Engineer: I'd like to learn what makes a nanobody better against this target, a DUF2442 domain-containing protein from the PVC group. The sequence shown may be only one of its domains.
Target: MMHFVKKVEYVNEYKLRLTFENGKVKIFDMEDRLRTAKNMFLPLKDIEFFKKVKCEEGTIVWPNGVDLCPDVLYKCSKDIPKEKKSKTIRKKATAKKPIHKRIPH
Starting nanobody: QVQLVESGGGLVQAGGSLRLSCAASGFTISNAAVRWYRQAPGKEREWVAAIDLFSGTLYYADSVKGRFTISRDNAKNTVYLQMNSLKPEDTAVYYCNVHRLIRNGFTEDYWGQGTQVTVSA

In silico complex, binder last:
Amino acid sequence: MMHFVKKVEYVNEYKLRLTFENGKVKIFDMEDRLRTAKNMFLPLKDIEFFKKVKCEEGTIVWPNGVDLCPDVLYKCSKDIPKEKKSKTIRKKATAKKPIHKRIPH
Amino acid sequence: QVQLVESGGGLVQAGGSLRLSCAASGFTISNAAVRWYRQAPGKEREWVAAIDLFSGTLYYADSVKGRFTISRDNAKNTVYLQMNSLKPEDTAVYYCNVHRLIRNGFTEDYWGQGTQVTVSA
């Protein structure tokens, strides 16, 4: 299924909640990416500009025309934890955090 | 200097075939998400077909499944849209769209100028 975004919501800091056409909801965190932002991406470091993001044509776009590929948004966003089954409760007392993966290139 | 140039459009009778090309210059098409869009007069632009940036999975809009095939030739730095069993409702300007992957997970968006496809009854 295509990874088109149908809704974007500002959460806090540089985090966005993305709702995809396939029904998945994920958190996209741009903090680390923005530390090295240049050129057309530089305005995104301004929180008030960052908040002006809109969903257009299956992706997210800012007022200066910058957007991101839906495939990147889908692959690099984290799933929101799902509600557990009513009779089963699991705790990850010793769970390791996933190692942050760099996007190729 | 990035450039996308579509070609291969024209006038064809219903039931006919056309092959559209999107030649890229200034970057390598293999590192990009590639899509075809179309826009008929007085209508909003709509997505037609895509190649996923990471997996290479091919996607099609329901209106063209089984009739259109997207492909990529990395040696020629070119993307194709093979259009078979054409219908009058396929009449539109067809656009190539690319998201080029750059460092730190950012992408750059590019559009071609479009090529006209006209399907007569």
Both chains are numbered straight along the sequence, with no antibody scheme. How does the starting design sit?

Analyst: It sits across the target's N-terminal end, the 65–75 stretch and the helix residues around Arg33 and Phe41. In the binder's framework, Arg45 forms a salt bridge with target Glu57, and Trp47 packs against Met2 and Phe4. In CDR2, Ala50 and Tyr59 cover the target's first two methionines, Asp52 hydrogen-bonds to His3, and Leu53 and Phe54 lie over Cys69, Asp71, Val72 and Lys75. In CDR3, His99 and Asp109 meet Asp67, Asn104 reaches Arg33 and Thr36, Phe106 fills a patch by Arg33, Ala37 and Phe41, and Thr107 holds Cys69. The structures here are models, and every effect on binding is a prediction read from them, not a measurement.

Engineer: Step 1 combines N31Y, Y59F, T107I and D109V. What do the old residues do?

Analyst: Asn31, in CDR1, has no steady target contact. Tyr59's side chain hydrogen-bonds to Met1's backbone, and Thr107's does the same with Cys69's. Asp109 packs on Asp67 despite the matching negative charge. The combination badly underperforms the start in silico, so the start remains the best design so far. No reliable pose emerges, so there are no new contacts to read. Three of the mutations remove polar groups, which may cost hydrogen bonds, but the four can't be separated.

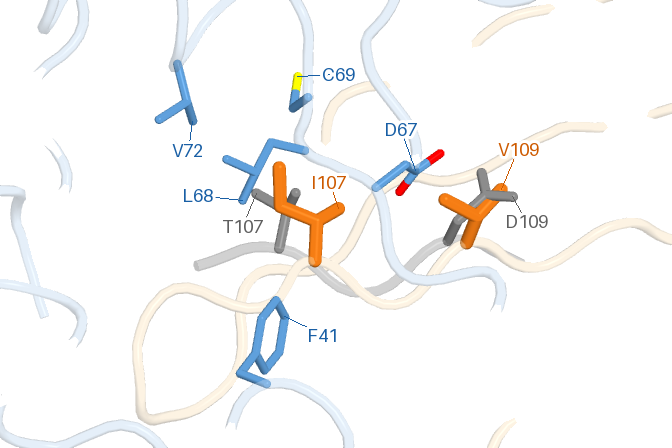
T107I and D109V, with the variant laid onto the earlier design's pose: old side chains gray, new ones orange, and target residues Phe41, Asp67, Leu68, Cys69 and Val72 blue. Each close-up shows one of several predicted models, with close polar atoms joined by dashes; the discussion ignores those that don't recur across predictions.

Engineer: Step 2 is a single mutation in CDR3, R103E, again on the start.

Analyst: Arg103 has no steady contact with the target. With Glu there, the design outperforms its parent in silico and becomes the best design so far. Glu103 now forms a salt bridge with target Lys38. The likely reason is simple charge pairing: a negative side chain suits a lysine where a positive one doesn't.

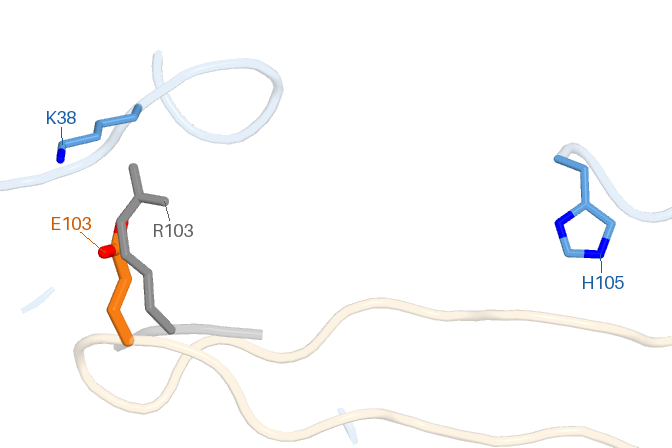
R103E, with target residues Lys38 and His105.

Engineer: So Glu103 is carried forward. Step 3 is Y59R, alone. What is at stake in that part of CDR2?

Analyst: Tyr59 packs on Met1 and Met2. Computed binding goes down sharply, and the best design so far keeps its Tyr. The model finds no dependable placement for the Arg59 variant, so its contacts are unknown. Losing the aromatic ring beside two methionines may contribute, but that is only an inference.

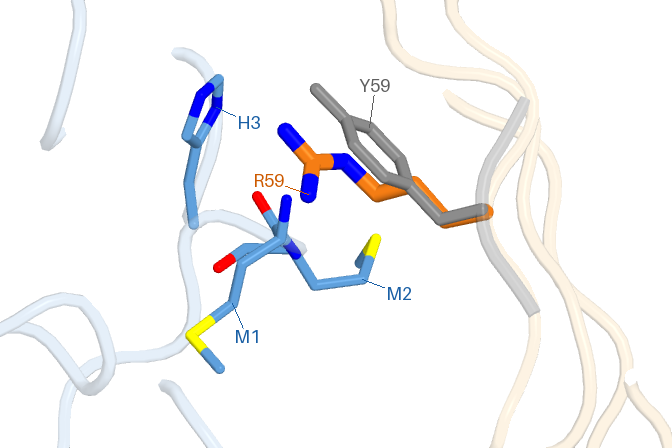
Y59R, with the variant laid onto the earlier design's pose, beside target residues Met1, Met2 and His3.

Engineer: Step 4 stays in CDR2 with L53F.

Analyst: Leu53 packs on Cys69 and Asp71, and its backbone hydrogen-bonds to Asp71. The mutation is expected to reduce affinity by a large margin, so Leu53 stays. Once more the predicted pose can't be trusted. Phe is also hydrophobic, so size is the likelier problem: the ring may be too bulky for this spot.

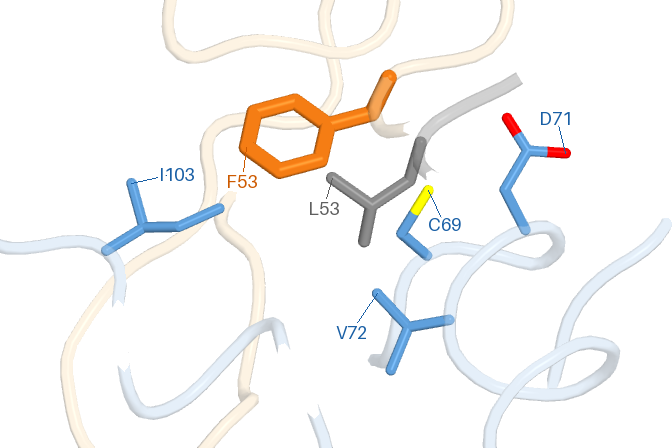
L53F, with target residues Cys69, Asp71, Val72 and Ile103.

Engineer: Step 5 brings four together: A50P, H99W, L101P and D109W.

Analyst: Ala50 packs on Met2. His99 hydrogen-bonds to Asp67 and also touches Leu68 and Cys69. Leu101 only grazes Val72, and Asp109 lies against Asp67. Together the mutations do far worse than the best design so far, which is unchanged, and computed binding goes down without a usable pose. Two prolines and two large rings arrive at once, so no single one can be blamed.

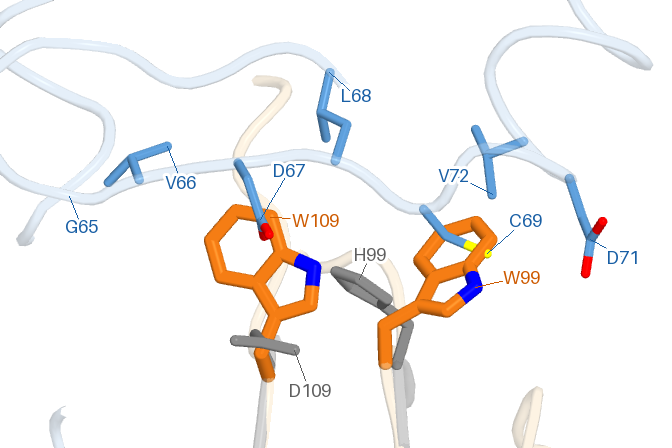
H99W and D109W, with the variant laid onto the earlier design's pose, near target residues Gly65, Val66, Asp67, Leu68, Cys69, Asp71 and Val72.

Engineer: Step 6 is F54L, I102V, F106I and D109G.

Analyst: Phe54 covers Asp71, Val72 and Lys75. Phe106 covers Arg33, Leu34, Ala37 and Phe41, the last of which Ile102 just brushes. Asp109 sits by Asp67. This set strongly underperforms in silico and is dropped. The modelled complex is too uncertain to show replacement contacts. All four side chains shrink, so lost packing is a fair guess, though not one that can be pinned to a position.

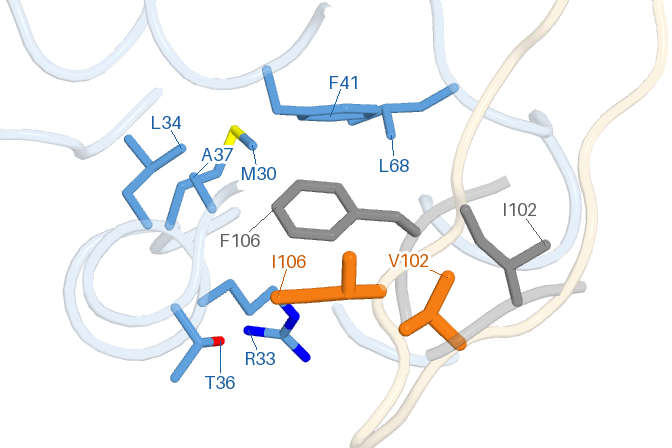
F106I and I102V, with target residues Met30, Arg33, Leu34, Thr36, Ala37, Phe41 and Leu68.

Engineer: Step 7 combines L53N, N104D, F106H and Y110L.

Analyst: Leu53 and Phe106 do the packing already described. Asn104's side chain hydrogen-bonds to Thr36 and to Arg33's backbone, while Tyr110 lightly touches target His105. The result is expected to reduce affinity heavily, and the best design so far stands. Here the binder settles in a different pose: Asn53 packs on Phe41, His106 makes slight contact with Glu56, and Asp104 and Leu110 hold nothing steadily. Swapping hydrophobic Leu53 and Phe106 for more polar residues may loosen the original fit, but the mutations aren't isolated.

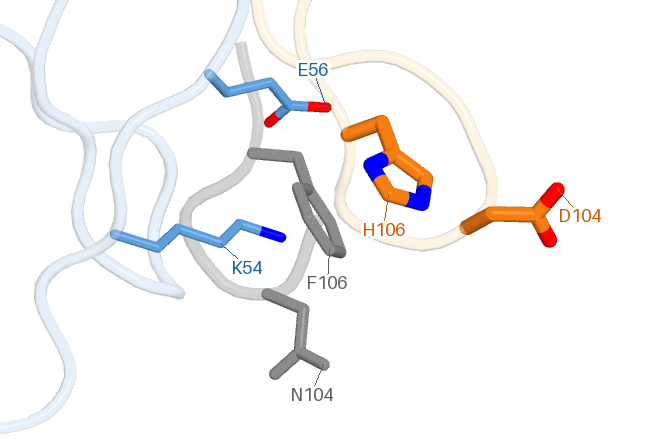
F106H and N104D, with the old binder laid onto the new pose, near target residues Lys54 and Glu56.

Engineer: Step 8 is F54L, Y59F, H99R and F106W.

Analyst: The old residues are Phe54 over Val72 and Lys75, Tyr59 on the two methionines, His99 at Asp67 and Phe106 around Phe41. Computed binding goes down by a wide margin, so none of the four is kept. There is no firm pose to inspect, and the contacts can't say which mutation does the damage.

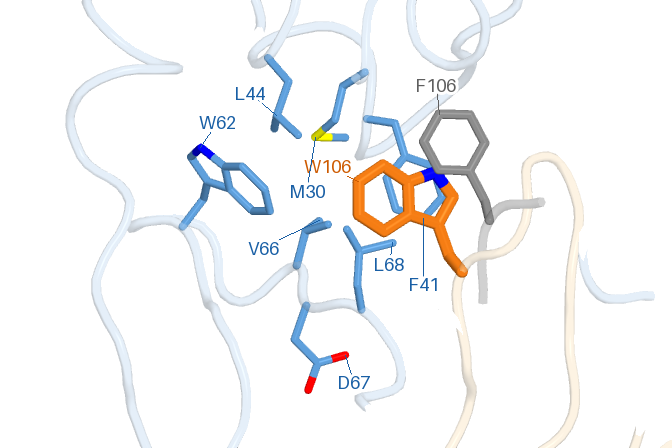
F106W, with target residues Met30, Phe41, Leu44, Trp62, Val66, Asp67 and Leu68.

Engineer: Step 9 is T107W by itself.

Analyst: Thr107 packs on Cys69, and its side chain hydrogen-bonds to that residue's backbone. Trp is predicted to be much worse here, and Thr107 remains. The model can't place the variant confidently. Thr is small and polar, so Trp's bulk is the probable difficulty.

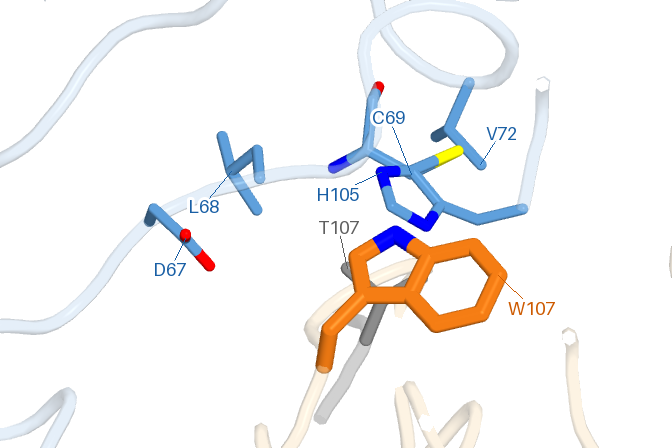
T107W, with target residues Asp67, Leu68, Cys69, Val72 and His105.

Engineer: Step 10 is D52Y, F54L, Y59K and T107N.

Analyst: Asp52 hydrogen-bonds to His3 while sitting near like-charged Asp71. Phe54, Tyr59 and Thr107 hold their usual places over Val72, Met1 and Cys69. The group underperforms the best design so far in silico, and by a lot, so nothing changes. Its pose is unresolved, and with four contact residues altered together, the cause is too.

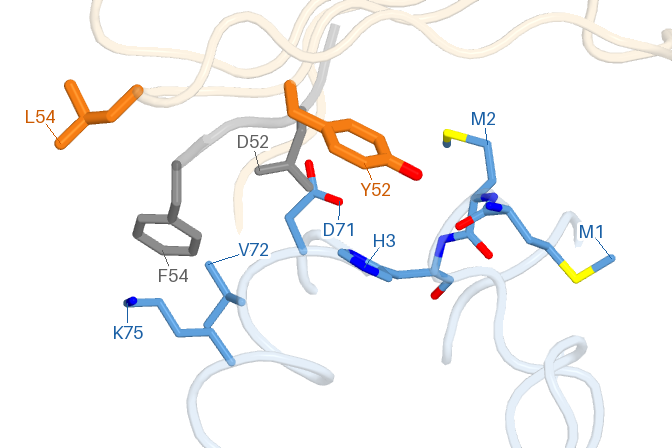
D52Y and F54L, with the variant laid onto the earlier design's pose, near target residues Met1, Met2, His3, Asp71, Val72 and Lys75.

Engineer: Step 11 is H99K, alone, facing Asp67.

Analyst: His99 hydrogen-bonds to Asp67 and packs on it, Leu68 and Cys69. Lys99 is expected to reduce affinity greatly, so His99 stays. Yet Lys99 does form a salt bridge with Asp67 and packs on Cys69 and Pro70. Elsewhere, binder Arg35 pairs with Asp71, while Asp52 loses His3 and Phe106 loses Ala37. The contacts don't fully explain so large a drop; they do show that a new salt bridge alone is no guarantee.

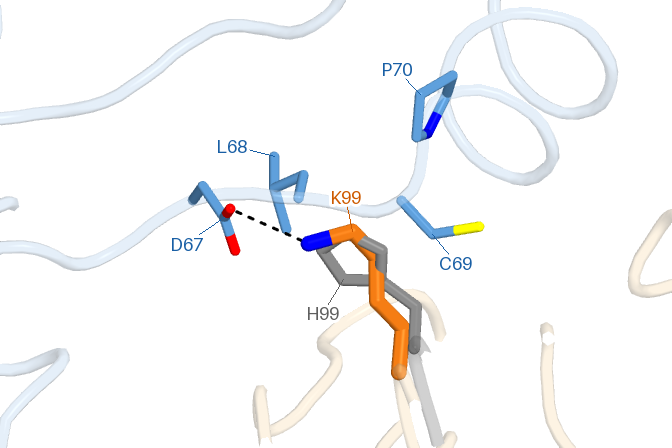
H99K, with target residues Asp67, Leu68, Cys69 and Pro70.

Engineer: Step 12 is L101Q, I102W, F106I and D109S.

Analyst: Leu101 and Ile102 make only faint contacts, with Val72 and Phe41. Phe106 is the main packer, and Asp109 lies on Asp67. Computed binding goes down clearly, though less severely than in step 11, and the best design so far holds. Ile106 keeps only Phe41, Ser109 scarcely meets Asp67, and Gln101 and Trp102 find no steady partner. The smaller, ringless Ile106 may account for some of the lost packing.

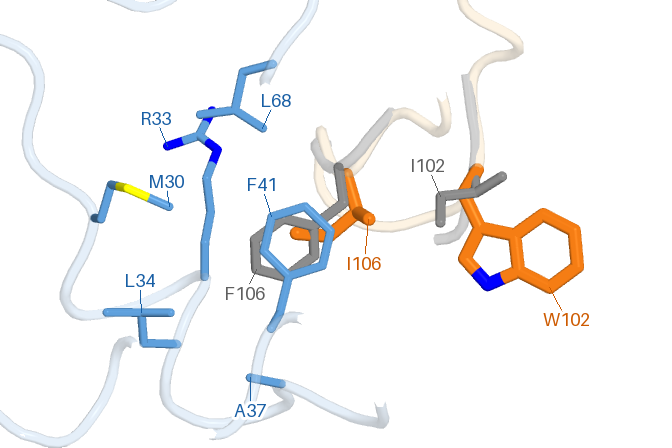
F106I and I102W, with target residues Met30, Arg33, Leu34, Ala37, Phe41 and Leu68.

Engineer: Step 13 is D109R, on the design that carries Glu103.

Analyst: Asp109 packs on Asp67, negative against negative. Arg109 outperforms it in silico, giving a new best design so far with Glu103 and Arg109. The new side chain still packs on Asp67 and adds a salt bridge to it. Replacing likely repulsion with attraction is the natural explanation.

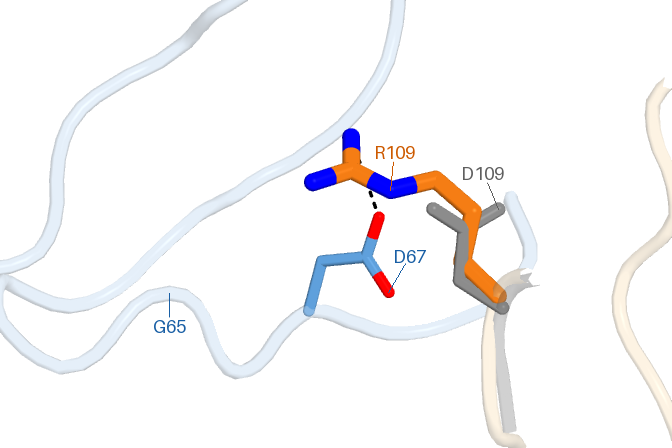
D109R, with target residues Gly65 and Asp67.

Engineer: Step 14 builds on that with Y59R, R100V, E103R and E108L. What do those four positions hold?

Analyst: Tyr59 packs on Met1 and Met2, and Glu103 has its salt bridge with Lys38. Arg100 and Glu108 have no steady target contact. The combination is expected to enhance affinity, so all four mutations are carried forward. Arg59 keeps both methionines, and its side chain hydrogen-bonds to Met1's backbone. Leu108 packs on Phe41, a reasonable hydrophobic match. Val100 touches nothing steadily, and Arg103 gives up the Lys38 bridge. Y59R alone fares badly in step 3, but that parent also lacks Arg109, so what makes it tolerable here is unknown.

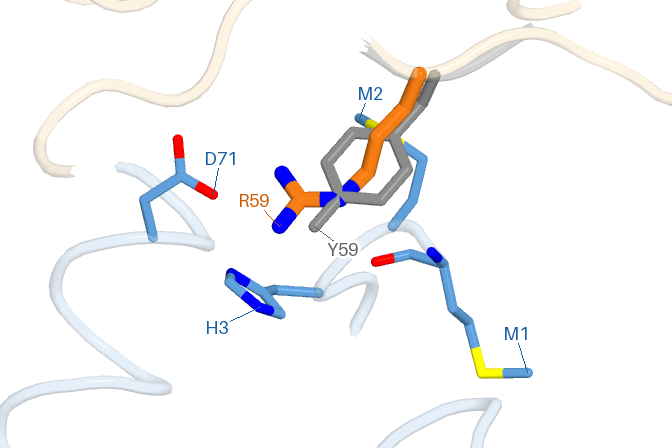
Y59R, with target residues Met1, Met2, His3 and Asp71.

Engineer: Step 15 is F54R on this updated design.

Analyst: Phe54 packs on Asp71, Val72 and Lys75. Computed binding goes down steeply, and Phe54 is retained. The variant has no trustworthy pose. Arg gives up the aromatic ring and brings positive charge near Lys75, either of which could hurt.

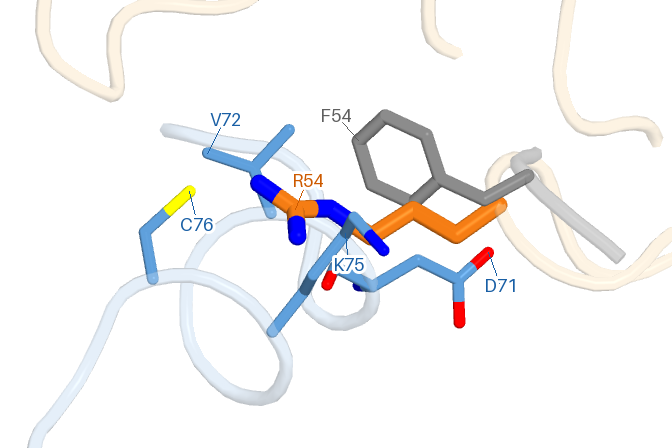
F54R, with the variant laid onto the earlier design's pose, near target residues Asp71, Val72, Lys75 and Cys76.

Engineer: And step 16, R109P?

Analyst: Arg109 packs on Asp67 and forms a salt bridge with it. Pro109 severely underperforms in silico, so Arg109 stays. The model offers no confident arrangement for it. Proline has no charge to pair with Asp67, which probably matters.

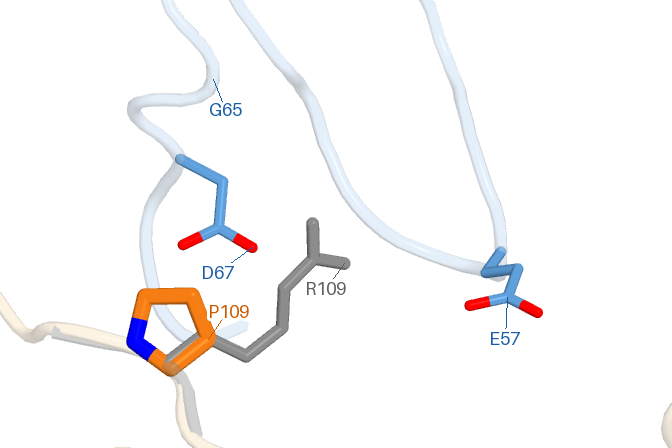
R109P, with the variant laid onto the earlier design's pose, near target residues Glu57, Gly65 and Asp67.

Engineer: Which design is the overall best, then?

Analyst: The one from step 14. Relative to the start it carries Y59R, R100V, E108L and D109R, with position 103 back to Arg, and its predicted improvement over the start is large.
Final nanobody: QVQLVESGGGLVQAGGSLRLSCAASGFTISNAAVRWYRQAPGKEREWVAAIDLFSGTLRYADSVKGRFTISRDNAKNTVYLQMNSLKPEDTAVYYCNVHVLIRNGFTLRYWGQGTQVTVSA

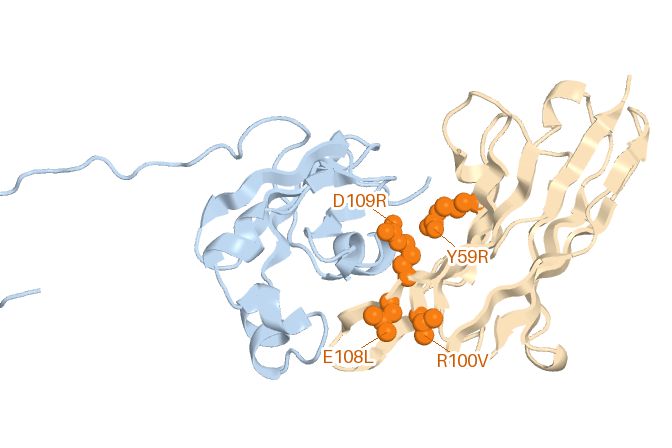
The whole final complex, with the target pale blue, the binder pale orange and the side chains that differ from the start as orange spheres.

Engineer: What does this target want from a binder?

Analyst: The predictions favor a positive side chain at 109 to pair with Asp67: Arg helps there, and Pro in its place hurts. At 99, facing the same aspartate, they favor His over Lys. Position 107 favors small, polar Thr against Cys69, not bulky Trp. In CDR2, Leu53 and Phe54 look like the hydrophobic core over Cys69, Asp71 and Val72; avoid Phe at 53 and Arg at 54.

Phe106 appears to want its aromatic ring near Phe41, though its replacements are tried only in combinations. Leu108 plausibly adds to that patch, but it too arrives in a group. Arg59 suits Met1 and Met2 only in the later design, so its value depends on context. Glu103 helps by itself through Lys38, yet the best design does without it. Arg45 and Trp47 hold Glu57, Met2 and Phe4 throughout and are never varied, so keeping them is the cautious choice. Above all, be wary of changing several contact residues at once: most such combinations are predicted to lose binding, and they rarely reveal why.